The target is an EF-hand domain-containing protein from Trametes.

Target sequence: MSFYLKHRNFKVMASIFKISTGDRHSIRWEDFVHTMSALGFRYSTNKGSQRTFKPRRSELKPNFRCHEERQLDAYRQDVIAPKLTAHFGWTASSFKLKQ

Starting nanobody binder, numbered sequentially along its chain: QVQLQESGGGLVQAGGSLRLSCAGSGRTLSNQLSAWFRQAPGKEREFVSSIHWYGGYRVYRDSVKGRFTIARDNAANAVYLQMNSLKPEDTAVYYCAAAHLTSEDIYWGQGTQVTVSS

Folding the sequences together gives this model.
Amino acid sequence: MSFYLKHRNFKVMASIFKISTGDRHSIRWEDFVHTMSALGFRYSTNKGSQRTFKPRRSELKPNFRCHEERQLDAYRQDVIAPKLTAHFGWTASSFKLKQ
Amino acid sequence: QVQLQESGGGLVQAGGSLRLSCAGSGRTLSNQLSAWFRQAPGKEREFVSSIHWYGGYRVYRDSVKGRFTIARDNAANAVYLQMNSLKPEDTAVYYCAAAHLTSEDIYWGQGTQVTVSS
């Protein structure tokens, strides 16, 4: 299954999953949240720095949780990528630029 | 912290079967996302399968669907990967991984070698 994303959101996932050479860049938290919303997630703030992404049709899927950081650097992306893959089966091939 | 120990790897002929085990210590695996990844020489680590906490919602890489089955045994605090109809392209080091509900960390085992001969 593929997601077709507008450029802004595609750049976020392209960085996380290293879709092409040179796609890796620091990601602002707000852009990550915006992208997850475009992928069909509701965002909520919980205690402390914990944040929850709930699939809108969520009865069969667990929430994805992570801690908010102002910027997601390369290290955080290397941690987040396998978590997203394990949660949802997403890979580099899951995301395509919407024309 | 959870400690993860893989076992069950080895050498097997194409078409054969293996069952990998991932034993958890320190914390139970039943309330965590558990997953298998694999890495062949010269390639990037790739996702194989995962099992979600409690309900057991399962995810599989397309190339292993119908051949591999992930399962949890709460009494043993372990996760298993049953691998049937093995192919030479399944040859890799297989890693167990776990992610806690509230932690941003992902924890990795040391890996177990699976070699499928033609």
């Amino acid at each position: 299954m593929s997601f077709y994303l507008k450029h802004r959101n595609f750049k976020v996932m392209a960085s996380i999953f290293k879709i092409s050479t040179g796609d890796r860049h620091s990601i602002r938290w707000e852009d990550f949240v915006h992208t997850m919303s475009a992928l069909g997630f509701r965002y909520s703030t919980n205690k402390g720095s914990q944040r929850t992404f709930k699939p809108r049709r969520s009865e069969l899927k667990p929430n994805f949780r992570c801690h908010e950081e102002r910027q997601l650097d390369a290290y955080r992306q290397d941690v987040i990528a396998p978590k997203l893959t394990a949660h949802f089966g997403w890979t580099a091939s899951s995301f395509k630029l919407k024309q | 912290q959870v400690q993860l120990q893989e076992s069950g790897g080895g050498l097997v002929q194409a078409g054969g079967s293996l069952r990998l085990s991932c034993a958890g210590s320190g914390r139970t695996l039943s309330n965590q996302l558990s997953a298998w990844f694999r890495q062949a020489p010269g390639k990037e680590r790739e996702f194989v399968s995962s099992i979600h906490w409690y309900g057991g919602y399962r995810v599989y890489r397309d190339s292993v669907k119908g051949r591999f089955t992930i399962a949890r045994d709460n009494a043993a605090n372990a996760v298993y990967l049953q691998m049937n109809s093995l192919k030479p392209e399944d040859t890799a080091v297989y890693y167990c991984a776990a992610a806690h509900l509230t932690s941003e960390d992902i924890y990795w085992g040391q890996g177990t070698q699976v070699t499928v001969s033609s």

All structures and binding outcomes here are predictions, with no experiment behind them.

The first variant changes the binder's serine 50 to aspartate, serine 103 to histidine, aspartate 105 to asparagine and isoleucine 106 to valine. Ser50 hydrogen-bonds to the target's Ala86 backbone. In CDR3, Ser103's backbone bonds to target Lys83, Asp105 grazes that helix, and Ile106 rests on its Pro82 and Lys83. Would these edits make binding worse or better?

Prediction: Much worse. No reliable pose emerges, so no single edit can be blamed. The starting binder remains the working design.

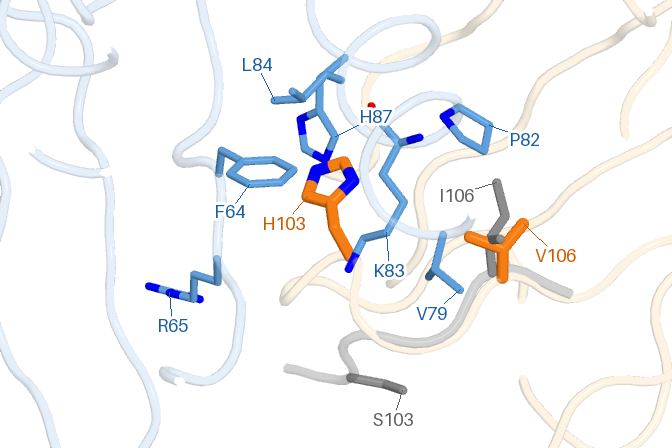
Isoleucine 106 to valine and serine 103 to histidine, overlaid near target Pro82 and Lys83, with old side chains gray, new ones orange and target residues blue. The close-ups each come from a single predicted structure, whose polar contacts are dashed; the description keeps to bonds found in a majority of the models.

Next come leucine 33 to valine, serine 50 to arginine, leucine 101 to tyrosine and glutamate 104 to lysine. Leu33 lies against target Ala86 and His87, Ser50 bonds to Ala86, Leu101 brushes Arg65, and Glu104 forms a salt bridge with Arg76. Does the binder become less sticky?

Prediction: Yes, far less, with no convincing complex. Arginine may crowd Ala86, and lysine may repel Arg76.

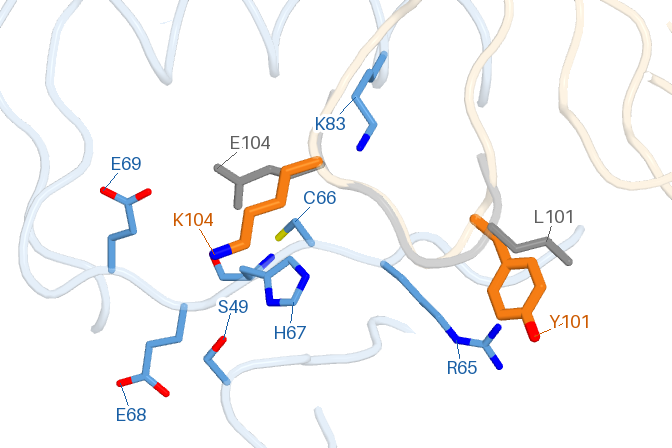
Glutamate 104 to lysine and leucine 101 to tyrosine, overlaid near target Arg65, His67 and Glu69.

Take leucine 33 to histidine, histidine 52 to glycine, threonine 102 to arginine and serine 103 to threonine. Leu33 and His52 flank target His87, while the backbones of Thr102 and Ser103 bond to target His67 and Lys83. Do these edits raise binding?

Prediction: They lower it sharply, leaving the pose uncertain. Disturbing both neighbors of His87 may contribute.

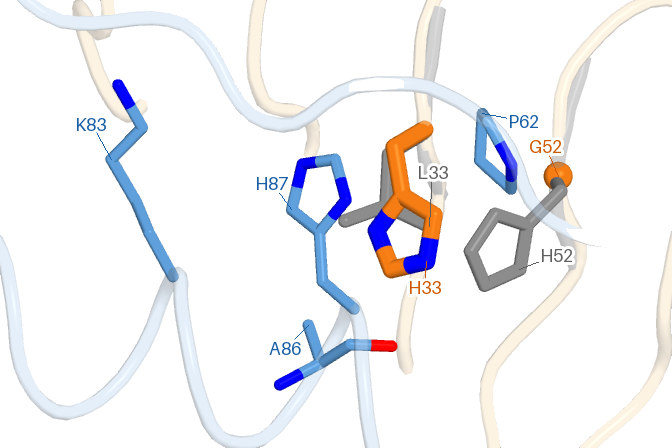
Leucine 33 to histidine and histidine 52 to glycine, overlaid near target Pro62, Ala86 and His87.

In CDR1, Leu29 has no lasting contact with the target. Would leucine 29 to serine weaken or strengthen binding?

Prediction: Strengthen it, and the working design takes this edit. Ser29 makes no steady contact either, though Leu101 now settles against target Arg65. Any benefit is presumably indirect, perhaps through loop shape.

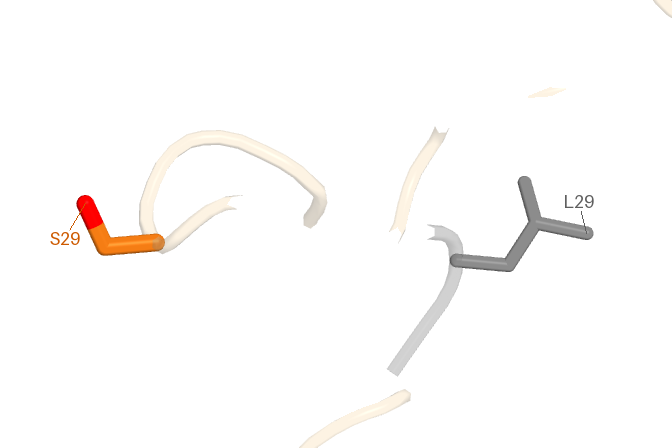
Leucine 29 to serine in superposed binders, with no target residue close enough to draw.

Consider serine 50 to tyrosine, tyrosine 54 to phenylalanine, alanine 99 to threonine and aspartate 105 to asparagine. Ser50 bonds to target Ala86, Tyr54 has no steady partner, and Ala99 and Asp105 skim target Lys83. Is this variant less sticky?

Prediction: Yes, much less, and it finds no dependable pose. Again a larger residue replaces Ser50, hinting at limited room there.

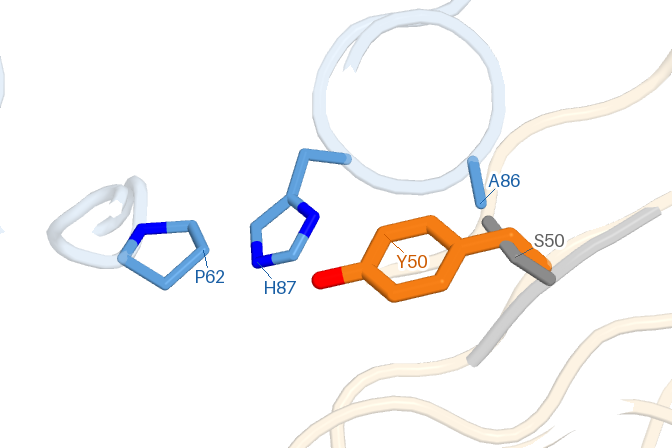
Serine 50 to tyrosine, overlaid near target Pro62, Ala86 and His87.

In the working design, Glu104 leans on target His67 and sits near the similarly charged Glu69. Does glutamate 104 to leucine raise binding?

Prediction: No, it lowers it. Leu104 touches target Arg76, His100's backbone bonds to Lys83, and Thr102 meets Gln50. These gains apparently fail to replace what glutamate offers in this setting.

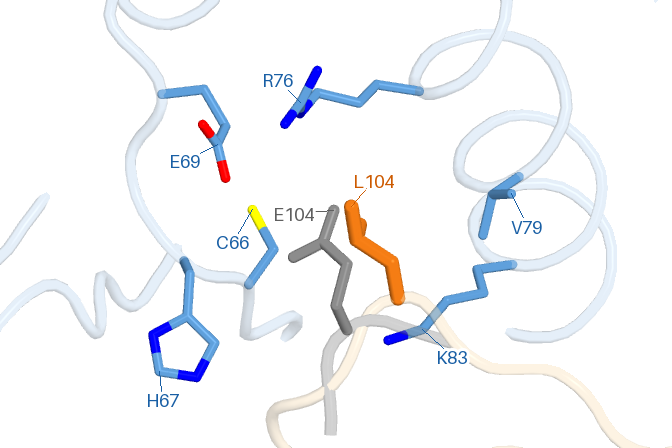
Glutamate 104 to leucine, near target His67, Glu69 and Arg76.

Now pair glutamate 104 to isoleucine with isoleucine 106 to glutamate. The old residues contact target His67 and the Pro82–Lys83 patch, respectively. Is binding worse or better?

Prediction: Worse. Ile104 reaches target Arg76 and Val79, but Glu106 only grazes Lys83. Losing nonpolar cover over Pro82 is a plausible cost.

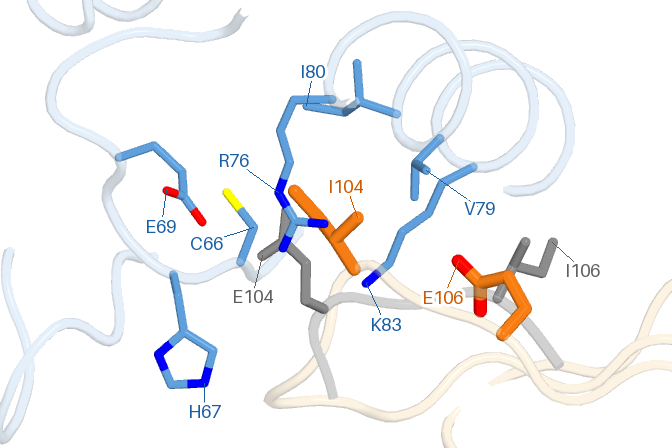
Glutamate 104 to isoleucine and isoleucine 106 to glutamate, near target Arg76, Val79 and Lys83.

Gly55, in CDR2, makes no regular target contact. With glycine 55 to asparagine, does the binder lose stickiness?

Prediction: No, it becomes stickier, and the edit stays. Asn55 hydrogen-bonds to the target's Leu60 backbone. This extra anchor probably outweighs Leu101's lost contact with target Arg65.

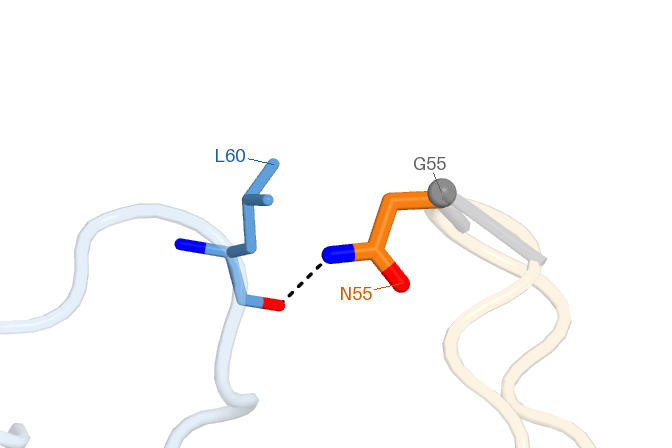
Glycine 55 to asparagine, beside target Leu60.

His52 sits against target Pro62 and His87. Does histidine 52 to alanine raise binding?

Prediction: No, binding falls steeply. Ala52 hardly reaches Pro62, and the binder's Gln32 loses a hydrogen bond to target His87. A methyl group seems too small to fill the ring's place.

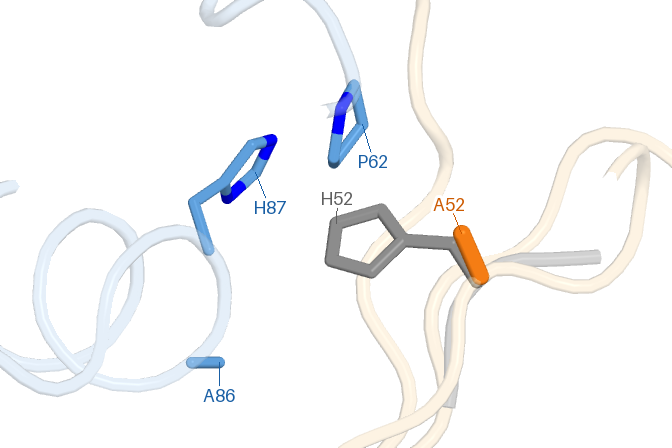
Histidine 52 to alanine, near target Pro62 and His87.

Try histidine 100 to aspartate with isoleucine 106 to leucine. His100 has no steady partner, and Ile106 now only brushes target Pro82 and Lys83. Would binding be worse or better?

Prediction: Neither, and the working design stands. Leu106 fits more closely against both residues and Asp105 meets target Val79, while Asp100 stays unengaged. The added contacts bring no clear net gain.

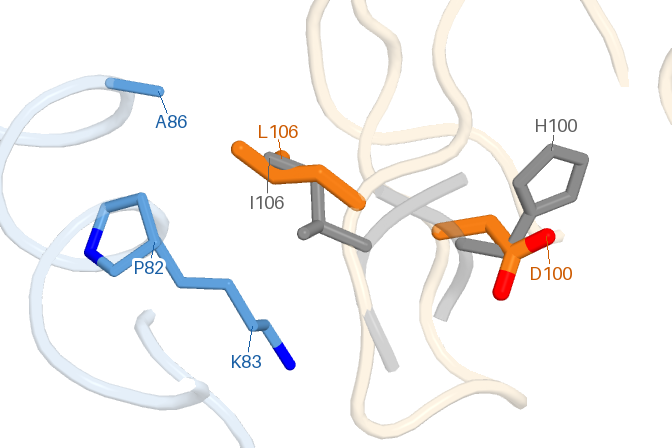
Isoleucine 106 to leucine and histidine 100 to aspartate, near target Pro82, Lys83 and Ala86.

Ser103 currently has only light contact with target Lys83. Does serine 103 to threonine leave the binder less sticky?

Prediction: Yes, less sticky. Thr103's backbone bonds to Lys83, but Glu104's backbone loses that partner, and Gln32 loses its bond to target His87. The branched side chain may shift this version of the loop unfavorably.

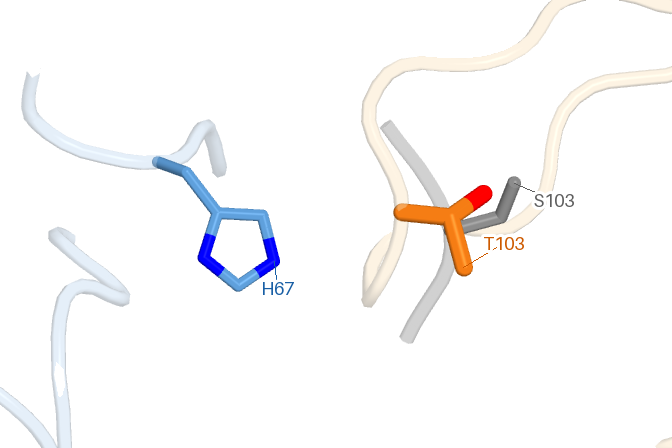
Serine 103 to threonine, beside target His67.

Combine glutamate 104 to leucine with isoleucine 106 to leucine. Glu104 now hydrogen-bonds to target His67 and Lys83 and forms a salt bridge with Arg76, while Ile106 skims Pro82 and Lys83. Does the pair raise binding?

Prediction: It does, and both edits join the working design. Leu104 nestles among target Cys66, Glu69, Leu72, Arg76, Val79 and Ile80. Leu106 covers Pro82 and Lys83, and Asp105 meets Val79, though Gln32's bond to His87 disappears. Nonpolar burial likely repays the lost polar bonds. Neither leucine helped in its earlier variant, so the gain may depend on their pairing or on Asn55.

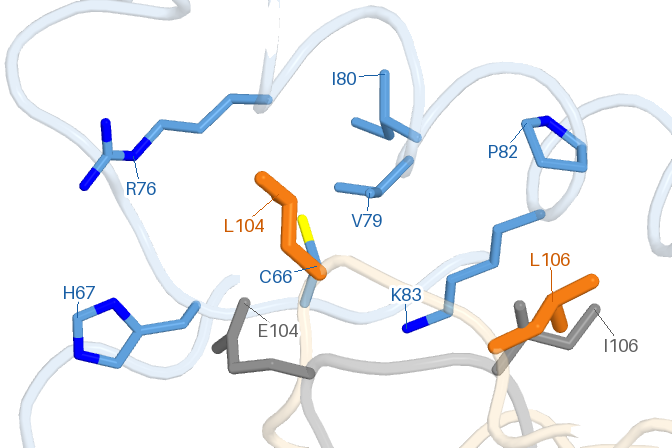
Glutamate 104 to leucine and isoleucine 106 to leucine, near target Val79, Ile80 and Pro82.

Arg58, in CDR2, has no persistent target contact. Would arginine 58 to lysine hurt binding or help it?

Prediction: Neither, and the edit is set aside. Lys58 keeps the positive charge and likewise stays out of the interface.

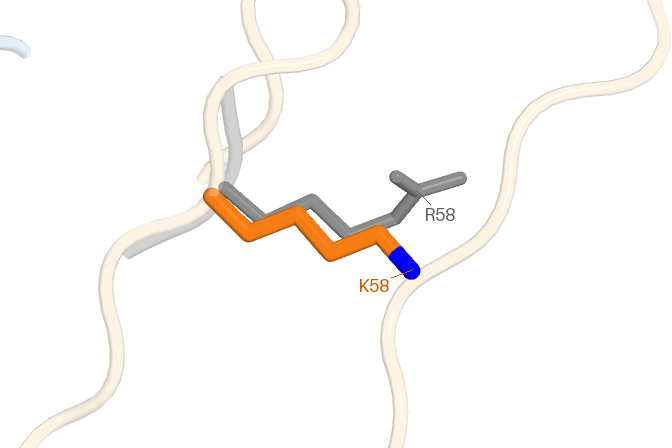
Arginine 58 to lysine, with no target residue near enough to show.

Leu104 occupies the pocket lined by target Leu72, Val79 and Ile80. Is the binder less sticky with leucine 104 to proline?

Prediction: Yes. Pro104 makes a backbone bond to target Lys83 but gives up the pocket contacts, probably because its compact ring lacks leucine's reach.

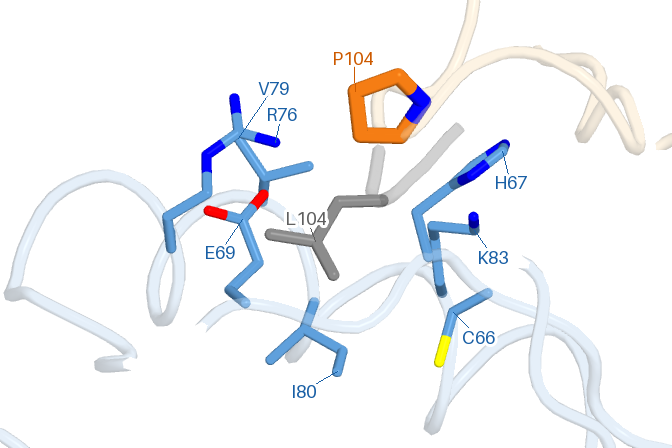
Leucine 104 to proline, near target Arg76, Val79, Ile80 and Lys83.

Next are glutamine 32 to glutamate, leucine 33 to serine, asparagine 55 to serine and serine 103 to leucine. The old residues contact, in order, target Arg65, Ala86 with His87, Leu60, and Lys83. Does binding rise?

Prediction: No, it drops greatly. Glu32 touches His87 and Leu103 keeps the Lys83 bond, but Ser55 lets go of Leu60 and Ser33 scarcely reaches its partners. Framework Phe37 and Phe47 also leave target Ala86, though Leu106 reaches it. Thinner packing there and the lost Leu60 anchor may both matter.

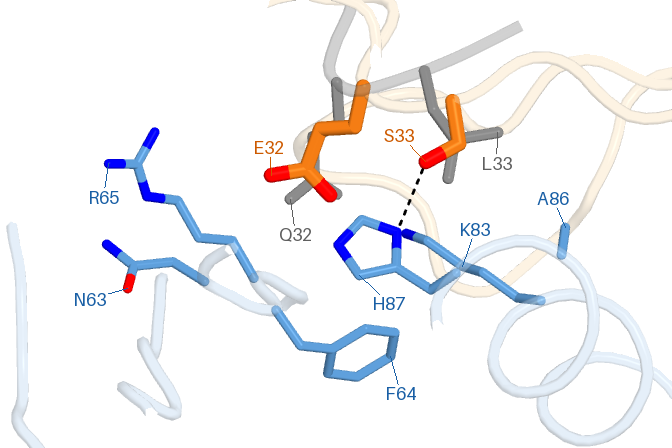
Glutamine 32 to glutamate and leucine 33 to serine, near target Arg65, Ala86 and His87.

Tyr57 lies along the target's loop at Leu60, Lys61 and Pro62. Would tyrosine 57 to asparagine make binding worse or better?

Prediction: Much worse. Asn57 loses hold of the loop, and Leu104 shifts from target Arg76, Val79 and Ile80 toward Gln50, Arg65 and His67. The broad ring may steady the whole binding arrangement.

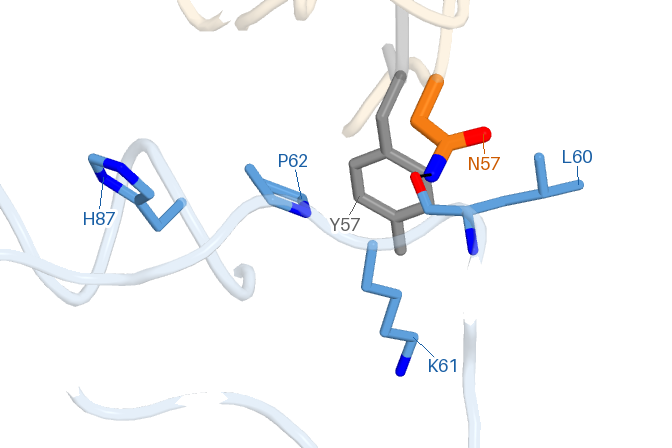
Tyrosine 57 to asparagine, near target Leu60, Lys61 and Pro62.

Take leucine 33 to phenylalanine, serine 50 to arginine, asparagine 55 to histidine and tyrosine 57 to phenylalanine. Leu33 and Ser50 meet target Ala86, while Asn55 and Tyr57 hold the Leu60 loop. Does the binder become less sticky?

Prediction: Yes, by a wide margin, with no trustworthy pose. Crowding around Ala86 is plausible, though the four edits cannot be separated.

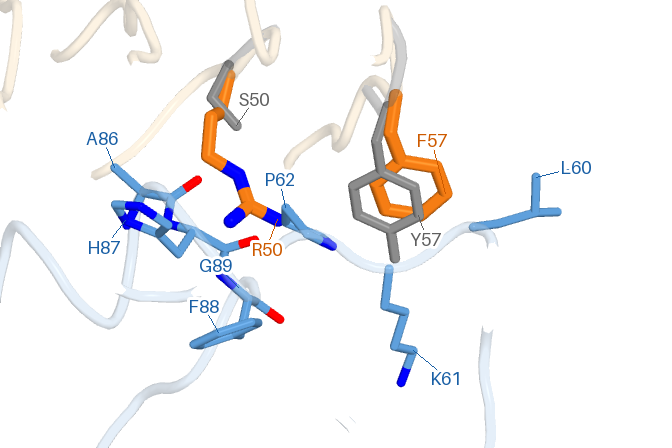
Tyrosine 57 to phenylalanine and serine 50 to arginine, overlaid near target Pro62 and Ala86.

Consider glutamine 32 to tyrosine, arginine 58 to lysine, leucine 101 to aspartate and serine 103 to threonine. Gln32 and Leu101 touch target Arg65, Arg58 has no steady partner, and Ser103's backbone bonds to target Lys83. Do these edits raise binding?

Prediction: They do, and all four are kept. Asp101 forms a salt bridge with Arg65 and a backbone-to-backbone hydrogen bond with target Cys66. Thr103 retains the Lys83 bond, while Tyr32 and Lys58 make no steady contact. The charge pairing is an attractive explanation, especially as Lys58 and Thr103 did not help alone earlier, but no variant isolates it.

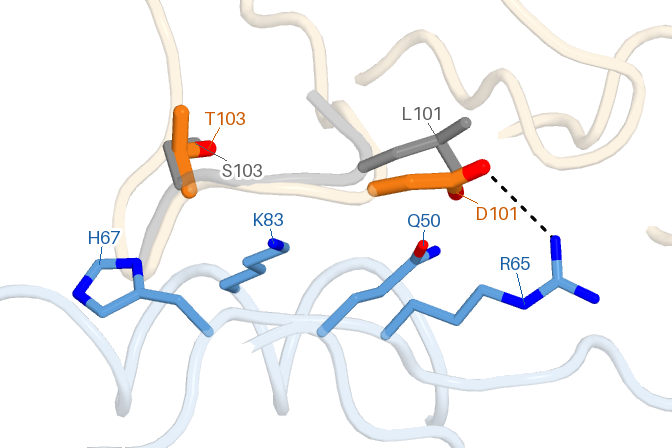
Leucine 101 to aspartate and serine 103 to threonine, near target Arg65, His67 and Lys83.

Tyr57 still spans target Leu60, Lys61 and Pro62. Would tyrosine 57 to leucine make binding worse or better?

Prediction: Worse. Leu57 merely brushes Pro62, although His52 gains a bond to the target's His87 backbone. Like asparagine, leucine apparently cannot cover the loop as the aromatic ring does.

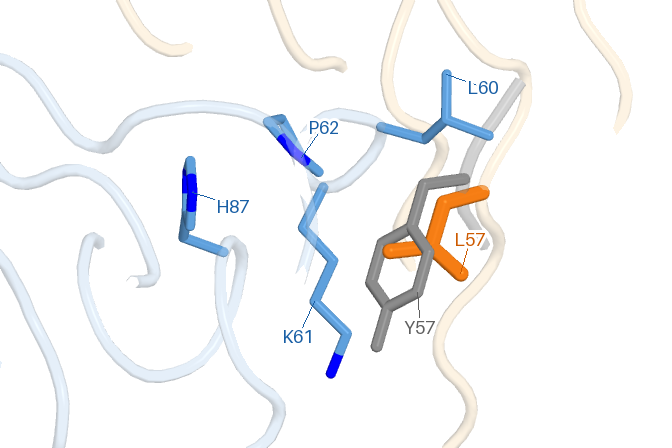
Tyrosine 57 to leucine, near target Leu60, Lys61 and Pro62.

The best design overall is therefore the working design carrying Ser29, Tyr32, Asn55, Lys58, Asp101, Thr103, Leu104 and Leu106. It has a confidently modelled interface and is predicted to bind far better than the starting nanobody.

Final sequence: QVQLQESGGGLVQAGGSLRLSCAGSGRTSSNYLSAWFRQAPGKEREFVSSIHWYNGYKVYRDSVKGRFTIARDNAANAVYLQMNSLKPEDTAVYYCAAAHDTTLDLYWGQGTQVTVSS

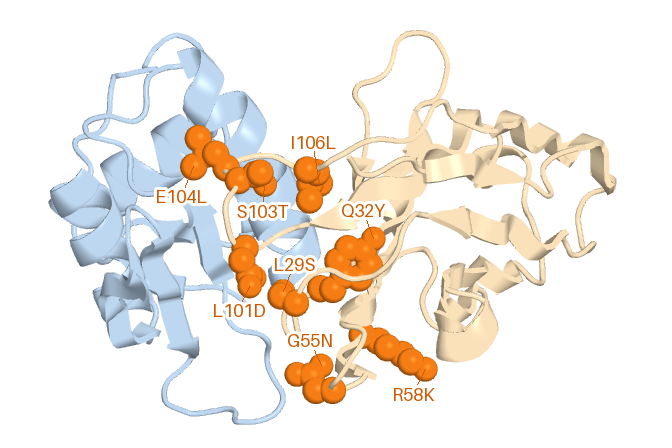
The whole final complex, with the target pale blue, the binder pale orange and side chains that differ from the start as orange spheres.

What does this target want from a binder? Along its helix from Pro82 to His87, the predictions favor nonpolar cover from the binder's Leu33, Phe37, Phe47, Leu106 and Trp108, with a small Ser50 bonding to the target's Ala86 backbone. At its Leu60–Pro62 loop, they favor rings at binder positions 52 and 57 and a hydrogen-bonding asparagine at 55. In CDR3, they favor aspartate at 101 facing target Arg65, backbone bonds to target Cys66, His67 and Lys83, and leucine at 104 reaching toward target Leu72 and Ile80, a gain seen only alongside Leu106 and Asn55.

The predictions argue against shrinking His52 or Tyr57 and against proline at 104. Variants that replace Leu33, enlarge Ser50 or put a charge at 106 also fare poorly, though always with other edits present.